Designing a minibinder against universal stress protein UspA

The target is UspA from Halobacteria: MRYLAATDGDQTNEVLLEYLEPRLRPADTVHVVQSFEGQGEAAVVEEDSDKYVRGREALDGLAERLGESADVRTHQLARGNEPHEDVLQFAHEHDVDEIVLGIRQRPGTKRALFGSTAEAVLQGADRPVVALPLPDS

The starting binder has 94 residues: GARAEYERLRREVPILAAEYASLLASDEDPPTGKVIIFIADGNFIFVRADMAPGFPRPPGSEEMTYREFRLDEIAAARAAFIARLAELEAELAQ

The predicted pose of the binder on its target:
């Protein structure tokens, strides 16, 4: 099974790990994708920025932990796209079976809060999307 | 503090009511009207309706349409905020 796991940071990485680790088989592939929002050059400008470097470190840490269970590959996408475009395009290019993403909760209610990125992925996907509730949102 | 939270929630309740009314007035869930949700173990699985009959459902999962899911979530959030406002009104009346 081929997974696309979309992440924006450590909180999402922890729920991704909790979801994927018990499900993965040795023959599975996981593409862990972090997308940087593009407004032309903004996503490419600071390859050595704290956000880019910390994102790389977080991806590597997640890949090390999941890599014991399956073939894990990490990607930082800075294509000048909106994040949902990167996720959907990548899922198509790699023919993934399932998209996995984090979803926030409304502050103070523990109810789902669909951000523009998550909703756009759900609306544009032609394959199953698993939304994992993030804690404390 | 309590006053700031009260004023924030007073503003958010009408926004949620408007979201609910807007979603209720839409024909279905276009383009999302073709999405089914399975709820299992606190996770949400979104599947196109034409894929749902063959989808291996998690044991004990609950099934609903995306429209039903969104209406339920907005209504639940609104109800929680109204209940919280009542608590805050009692606190601020002291």
């Amino acid at each position: 099974m081929r997974y696309l796991a979309a992440t924006d940071g450590d909180q999402t990485n922890e729920v991704l790990l909790e979801y994927l680790e018990p499900r993965l088989r040795p023959a599975d592939t996981v593409h862990v994708v972090q997308s940087f929002e593009g407004q032309g050059e903004a996503a490419v400008v600071e390859e050595d920025s704290d956000k880019y470097v910390r994102g790389r470190e977080a991806l590597d840490g997640l890949a090390e932990r999941l890599g014991e269970s399956a073939d894990v590959r990490t990607h930082q996408l800075a294509r000048g796209n909106e994040p949902h475009e990167d996720v959907l395009q990548f899922a198509h290019e790699h023919d993934v079976d399932e998209i996995v993403l984090g979803i926030r909760q409304r502050p103070g209610t523990k109810r789902a809060l669909f951000g523009s990125t998550a909703e756009a992925v759900l609306q544009g996907a032609d394959r199953p999307v698993v939304a994992l509730p993030l804690p404390d949102s | 503090g309590a006053r700031a939270e009260y004023e924030r929630l007073r503003r958010e309740v009408p926004i949620l009511a408007a979201e609910y009314a807007s979603l209720l007035a839409s024909d279905e869930d276009p383009p999302t009207g073709k999405v089914i949700i399975f709820i299992a173990d606190g996770n949400f699985i979104f599947v196109r309706a034409d894929m749902a009959p063959g989808f291996p459902r998690p044991p004990g999962s609950e099934e609903m349409t995306y429209r039903e899911f969104r209406l339920d979530e907005i209504a639940a959030a609104r109800a929680a905020f109204i209940a919280r406002l009542a608590e805050l009104e009692a606190e601020l009346a002291q």

The site centers on the target's V129–P133 strand, the preceding loop and helix, and a long loop bearing T109 and F114. The binder's second strand pairs with the target strand through the backbones of F44 and F46, while its third helix faces the long loop. All structures and binding outcomes here are computed predictions, not measurements. Each design alters the working design, the best so far, and is compared with it.

1. Can I order A76R without worrying about losing binding? Yes, binding is predicted to hold steady. The binder's third-helix alanine rests against target R111. Arginine keeps that contact but brings two positive charges together, which may cancel any benefit of its size. The change is set aside.

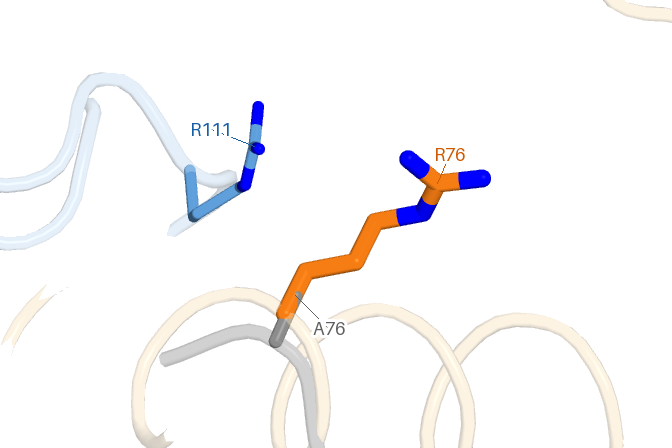
A76R beside target R111, with the old side chain gray, the new one orange and the target's residues blue. Throughout, dashed lines are the polar contacts of just the one model drawn; the description keeps to bonds found in a majority of the models.

2. What is your best estimate of how R48P affects binding? It strengthens it, by this prediction. The second-strand arginine only grazes target A125 and D126, whereas proline sits against D126 and R127. Its compact ring may fit this loop better. R48P enters the working design.

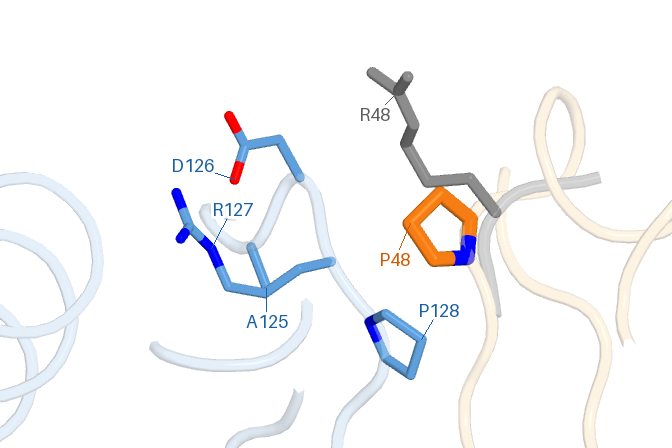
R48P beside target A125, D126, R127 and P128.

3. What is the expected outcome of E73M/A76R? Probably improved binding. In the third helix, E73 only brushes target A112, and A76 now lacks a stable partner. With the changes the binder shifts, setting M73 against target I103, R104, L113 and P133, and R76 against P133. Methionine plausibly suits this largely nonpolar patch better than glutamate, but the changes share the credit and both are kept.

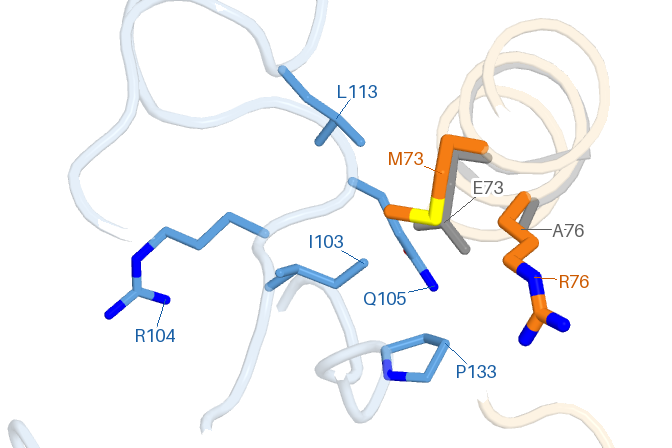
E73M/A76R near target I103, R104, L113 and P133, with the old binder laid onto the new pose.

4. Is M51K/F81Y safe to order? Yes, predicted binding stays level. In the second helix, lysine trades methionine's contact with target P128 for a hydrogen bond to the D126 backbone. In the third, tyrosine retains target D136 and adds P107. Gains and losses may balance, and neither change is kept.

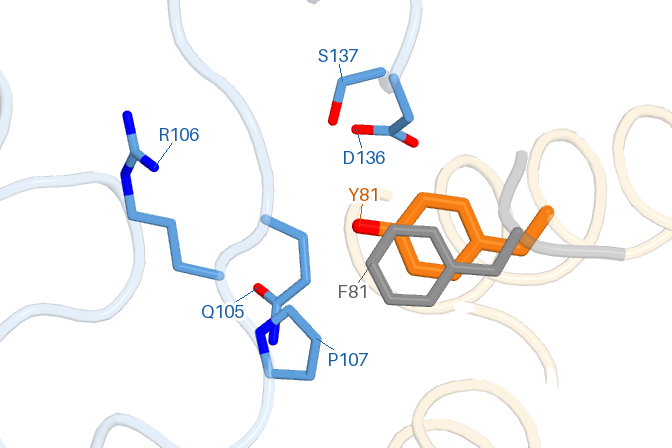
F81Y near target Q105, P107 and D136.

5. Would you estimate that K34D strengthens, weakens or preserves binding? Preserves it, as modelled. The first-strand lysine donates a hydrogen bond to the backbone of target Q123, while aspartate finds no lasting partner. That bond seems dispensable, though the working design retains K34.

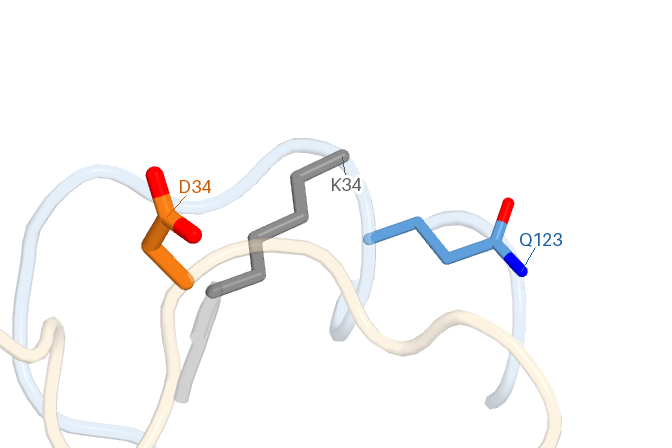
K34D beside target Q123.

6. What should I expect from F44V/Y66I? Probably much weaker binding. Binder F44 pairs with target A131 and lies against I103 and P133, while Y66 in the third helix meets target F114. The variant cannot be placed reliably, so its contacts offer no explanation. Both aromatic residues stay.

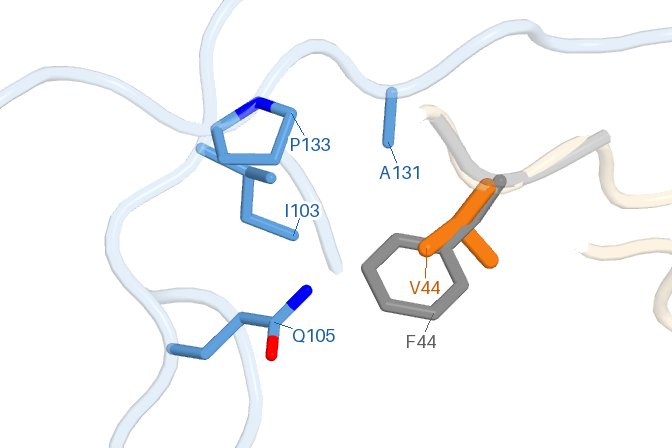
F44V near target I103, A131 and P133.

7. Can I order F81R without sacrificing binding? Yes, binding is predicted to improve. Phenylalanine rests against the negatively charged target D136. Arginine forms a salt bridge there and also reaches P107. Tyrosine reaches P107 too in design 4, without a net gain, so charge is the likelier advantage. F81R is carried forward.

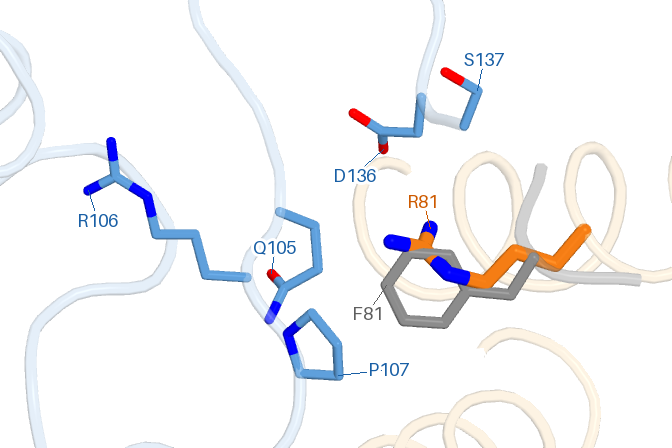
F81R near target Q105, P107 and D136.

8. What is your estimate for I39V/F55L? Predicted binding weakens. First-strand I39 skims target R23, and F55, in a binder loop, covers target P128. Neither smaller replacement holds a contact, and binder D41 loses its salt bridge to R23. Either change could be responsible, and both are dropped.

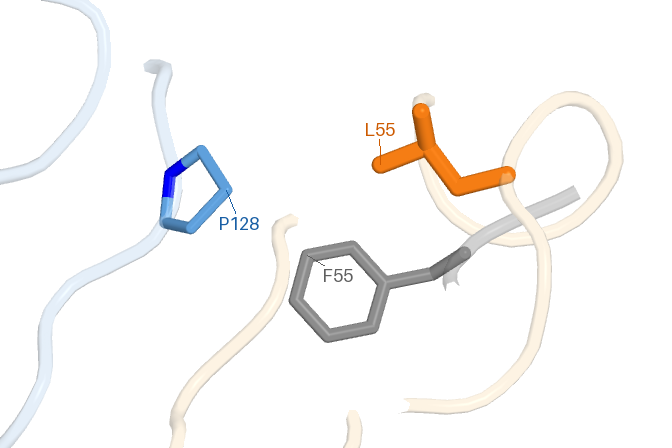
F55L beside target P128.

9. What is the expected outcome of F44V alone? Probably greatly diminished binding. Valine preserves the backbone hydrogen bond with target A131 but loses the ring's contact with P133. Strand pairing apparently needs support from a large side chain here, which could also account for design 6. F44 stays.

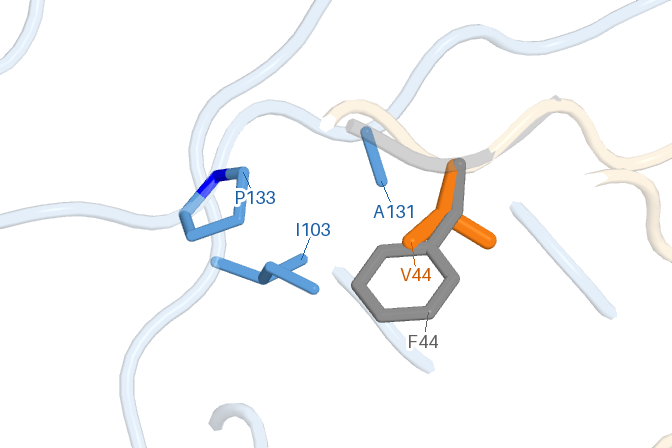
F44V beside target I103, A131 and P133.

10. Can I order E12H/L16V and count on keeping binding? No, predicted binding drops sharply. E12, I15 and L16 of the binder's first helix all touch target P107. V16 still reaches it, but H12 and I15 do not. Thinning this cluster may explain the loss, though the changes are not tested separately. Neither is kept.

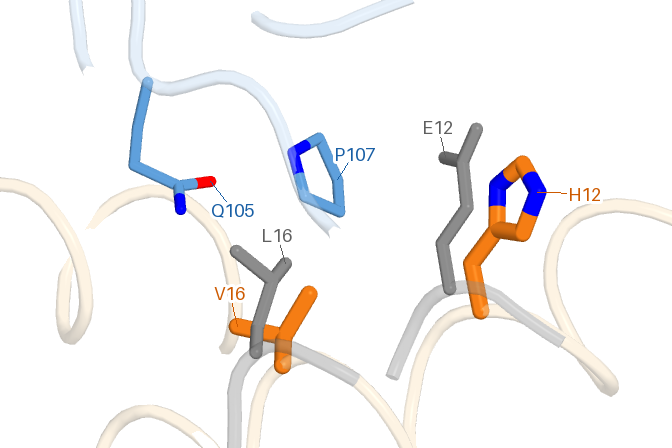
E12H/L16V near target Q105 and P107.

11. Does E5Y/N43G strengthen, weaken or preserve binding? Preserves it, by this prediction. Either residue at first-helix position 5 only skims target S137. Second-strand N43 leans on target L132, while glycine makes just glancing contact with A131 through P133. The asparagine side chain appears to matter little, and the working design stands.

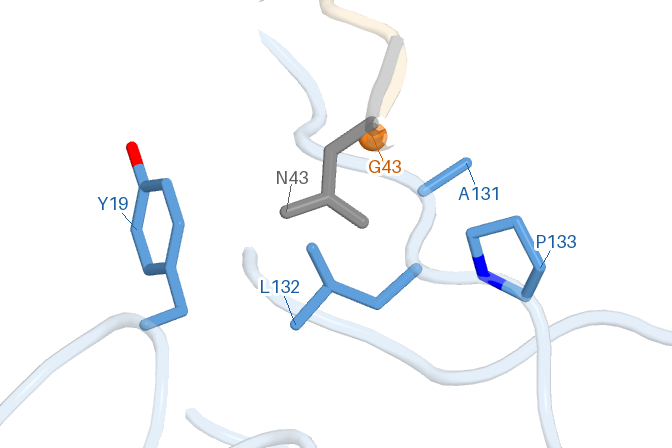
N43G near target Y19, A131, L132 and P133.

12. What is M73G expected to do? Probably weaken binding greatly. Methionine nestles among target I103, R104 and P133, whereas glycine hardly reaches Q105. Removing the side chain likely leaves a gap and may also loosen the binder's helix. M73 stays.

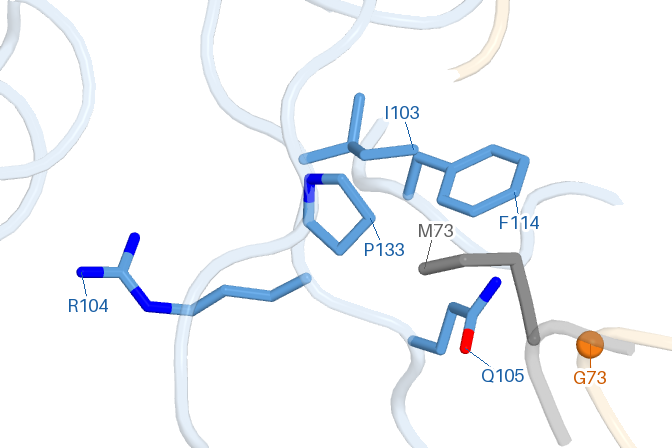
M73G near target I103, R104, Q105 and P133.

13. Is L9Y/P48I safe to order? No, binding is predicted to fall steeply. First-helix L9 originally grazes target S137, and P48 meets D126 and R127. The variant docks differently, with Y9 hydrogen-bonded to target D95 and I48 paired with A131 beside Y19, V130 and L132. Unlike proline, isoleucine has a backbone NH, which may permit this alternative pairing, although neither change is isolated. Both are dropped.

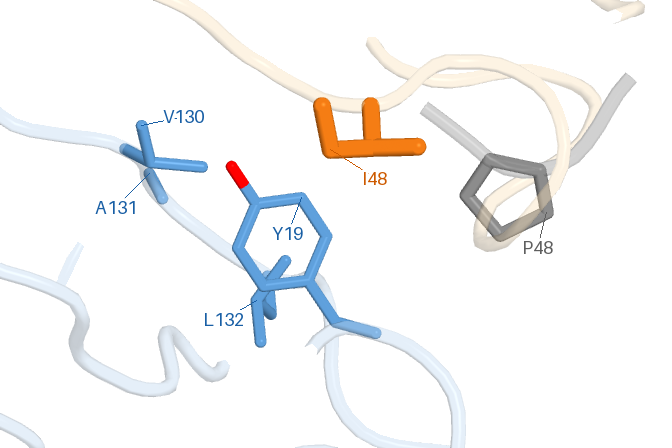
P48I near target Y19, V130, A131 and L132, with the old binder laid onto the new pose.

14. Could you estimate the effect of I45W? It weakens binding, as modelled. The second-strand isoleucine rests on target V130. Tryptophan keeps that contact and adds Y19, but the salt bridge from binder D41 to target R23 disappears. The bulky ring may crowd its surroundings, and I45 stays.

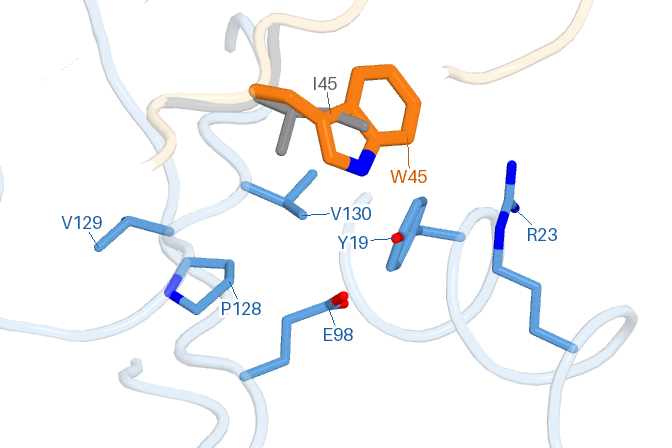
I45W near target Y19, R23 and V130.

15. What is the expected outcome of M73E/R76F? Probably far weaker binding. M73 covers target I103, R104 and P133, and R76 also meets P133. After the changes the binder shifts, leaving E73 brushing target A112 and L113 and F76 against T109, while the first helix loses target P107. This fits a need for nonpolar bulk at 73, though F76 may contribute. Neither change is kept.

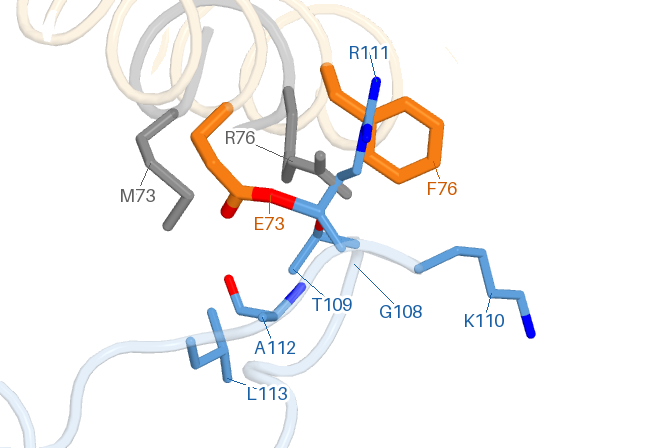
M73E/R76F near target T109, A112 and L113, with the old binder laid onto the new pose.

16. Can I order G42L/F69V without risking binding? No, binding is expected to drop. Second-strand position 42 only grazes target P133 with either residue. Third-helix F69 spans target I103 and F114, but valine reaches only F114. That shorter reach is a plausible cause, though G42L cannot be excluded. Both are set aside.

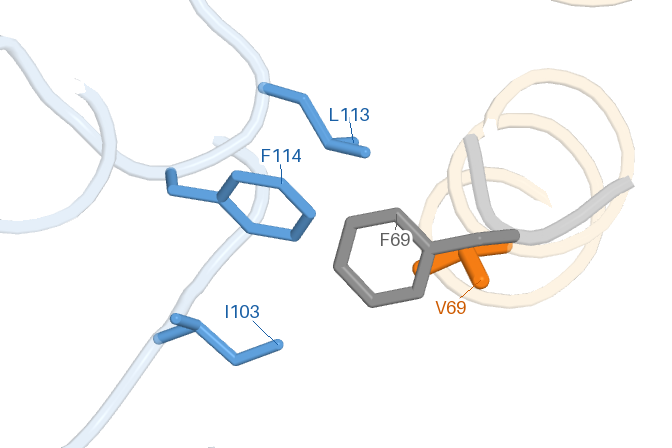
F69V near target I103, L113 and F114.

17. What is your best estimate for Y66L? Predicted binding is preserved. Tyrosine now touches target F114 only lightly, and leucine settles against neighboring L113. One modest contact seems to substitute for another, and Y66 stays.

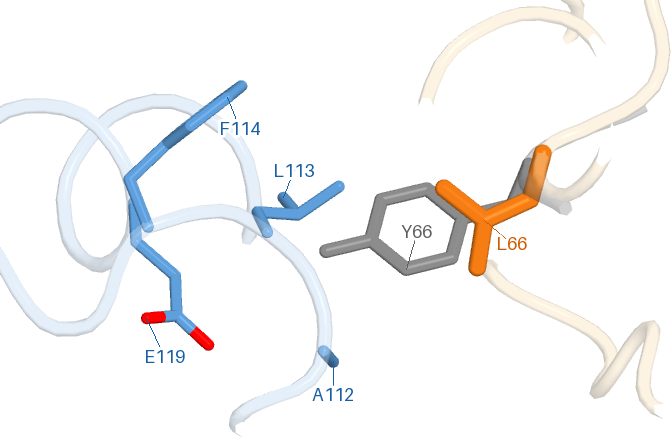
Y66L near target A112, L113 and F114.

The best overall is design 7, which carries R48P/E73M/A76R/F81R and has a confidently modelled interface. It is predicted to bind far better than the start: GARAEYERLRREVPILAAEYASLLASDEDPPTGKVIIFIADGNFIFVPADMAPGFPRPPGSEEMTYREFRLDMIARARAARIARLAELEAELAQ

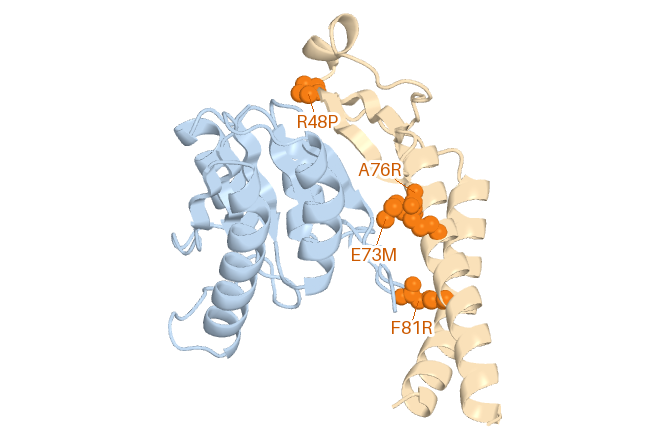
The final complex, with the target pale blue, the binder pale orange and side chains that differ from the start as orange spheres.

The predictions favor a binder strand paired with target V129 and A131, with a large ring at binder position 44 against target P133, isoleucine over tryptophan at 45, and proline at 48. Binder F46 shares in the pairing but is never varied. In the third helix they favor methionine at 73 against target I103 and P133, accompanied by R76, and arginine at 81 opposite target D136. Paired changes suggest, less firmly, keeping binder F69, I39 and F55, along with E12 and L16 around target P107.

Binder positions 5, 34, 43 and 66 appear more tolerant. The changes to avoid are those that shrink 44 or 73, return a negative charge to 73, crowd 45, or accompany a loss of the salt bridge between binder D41 and target R23.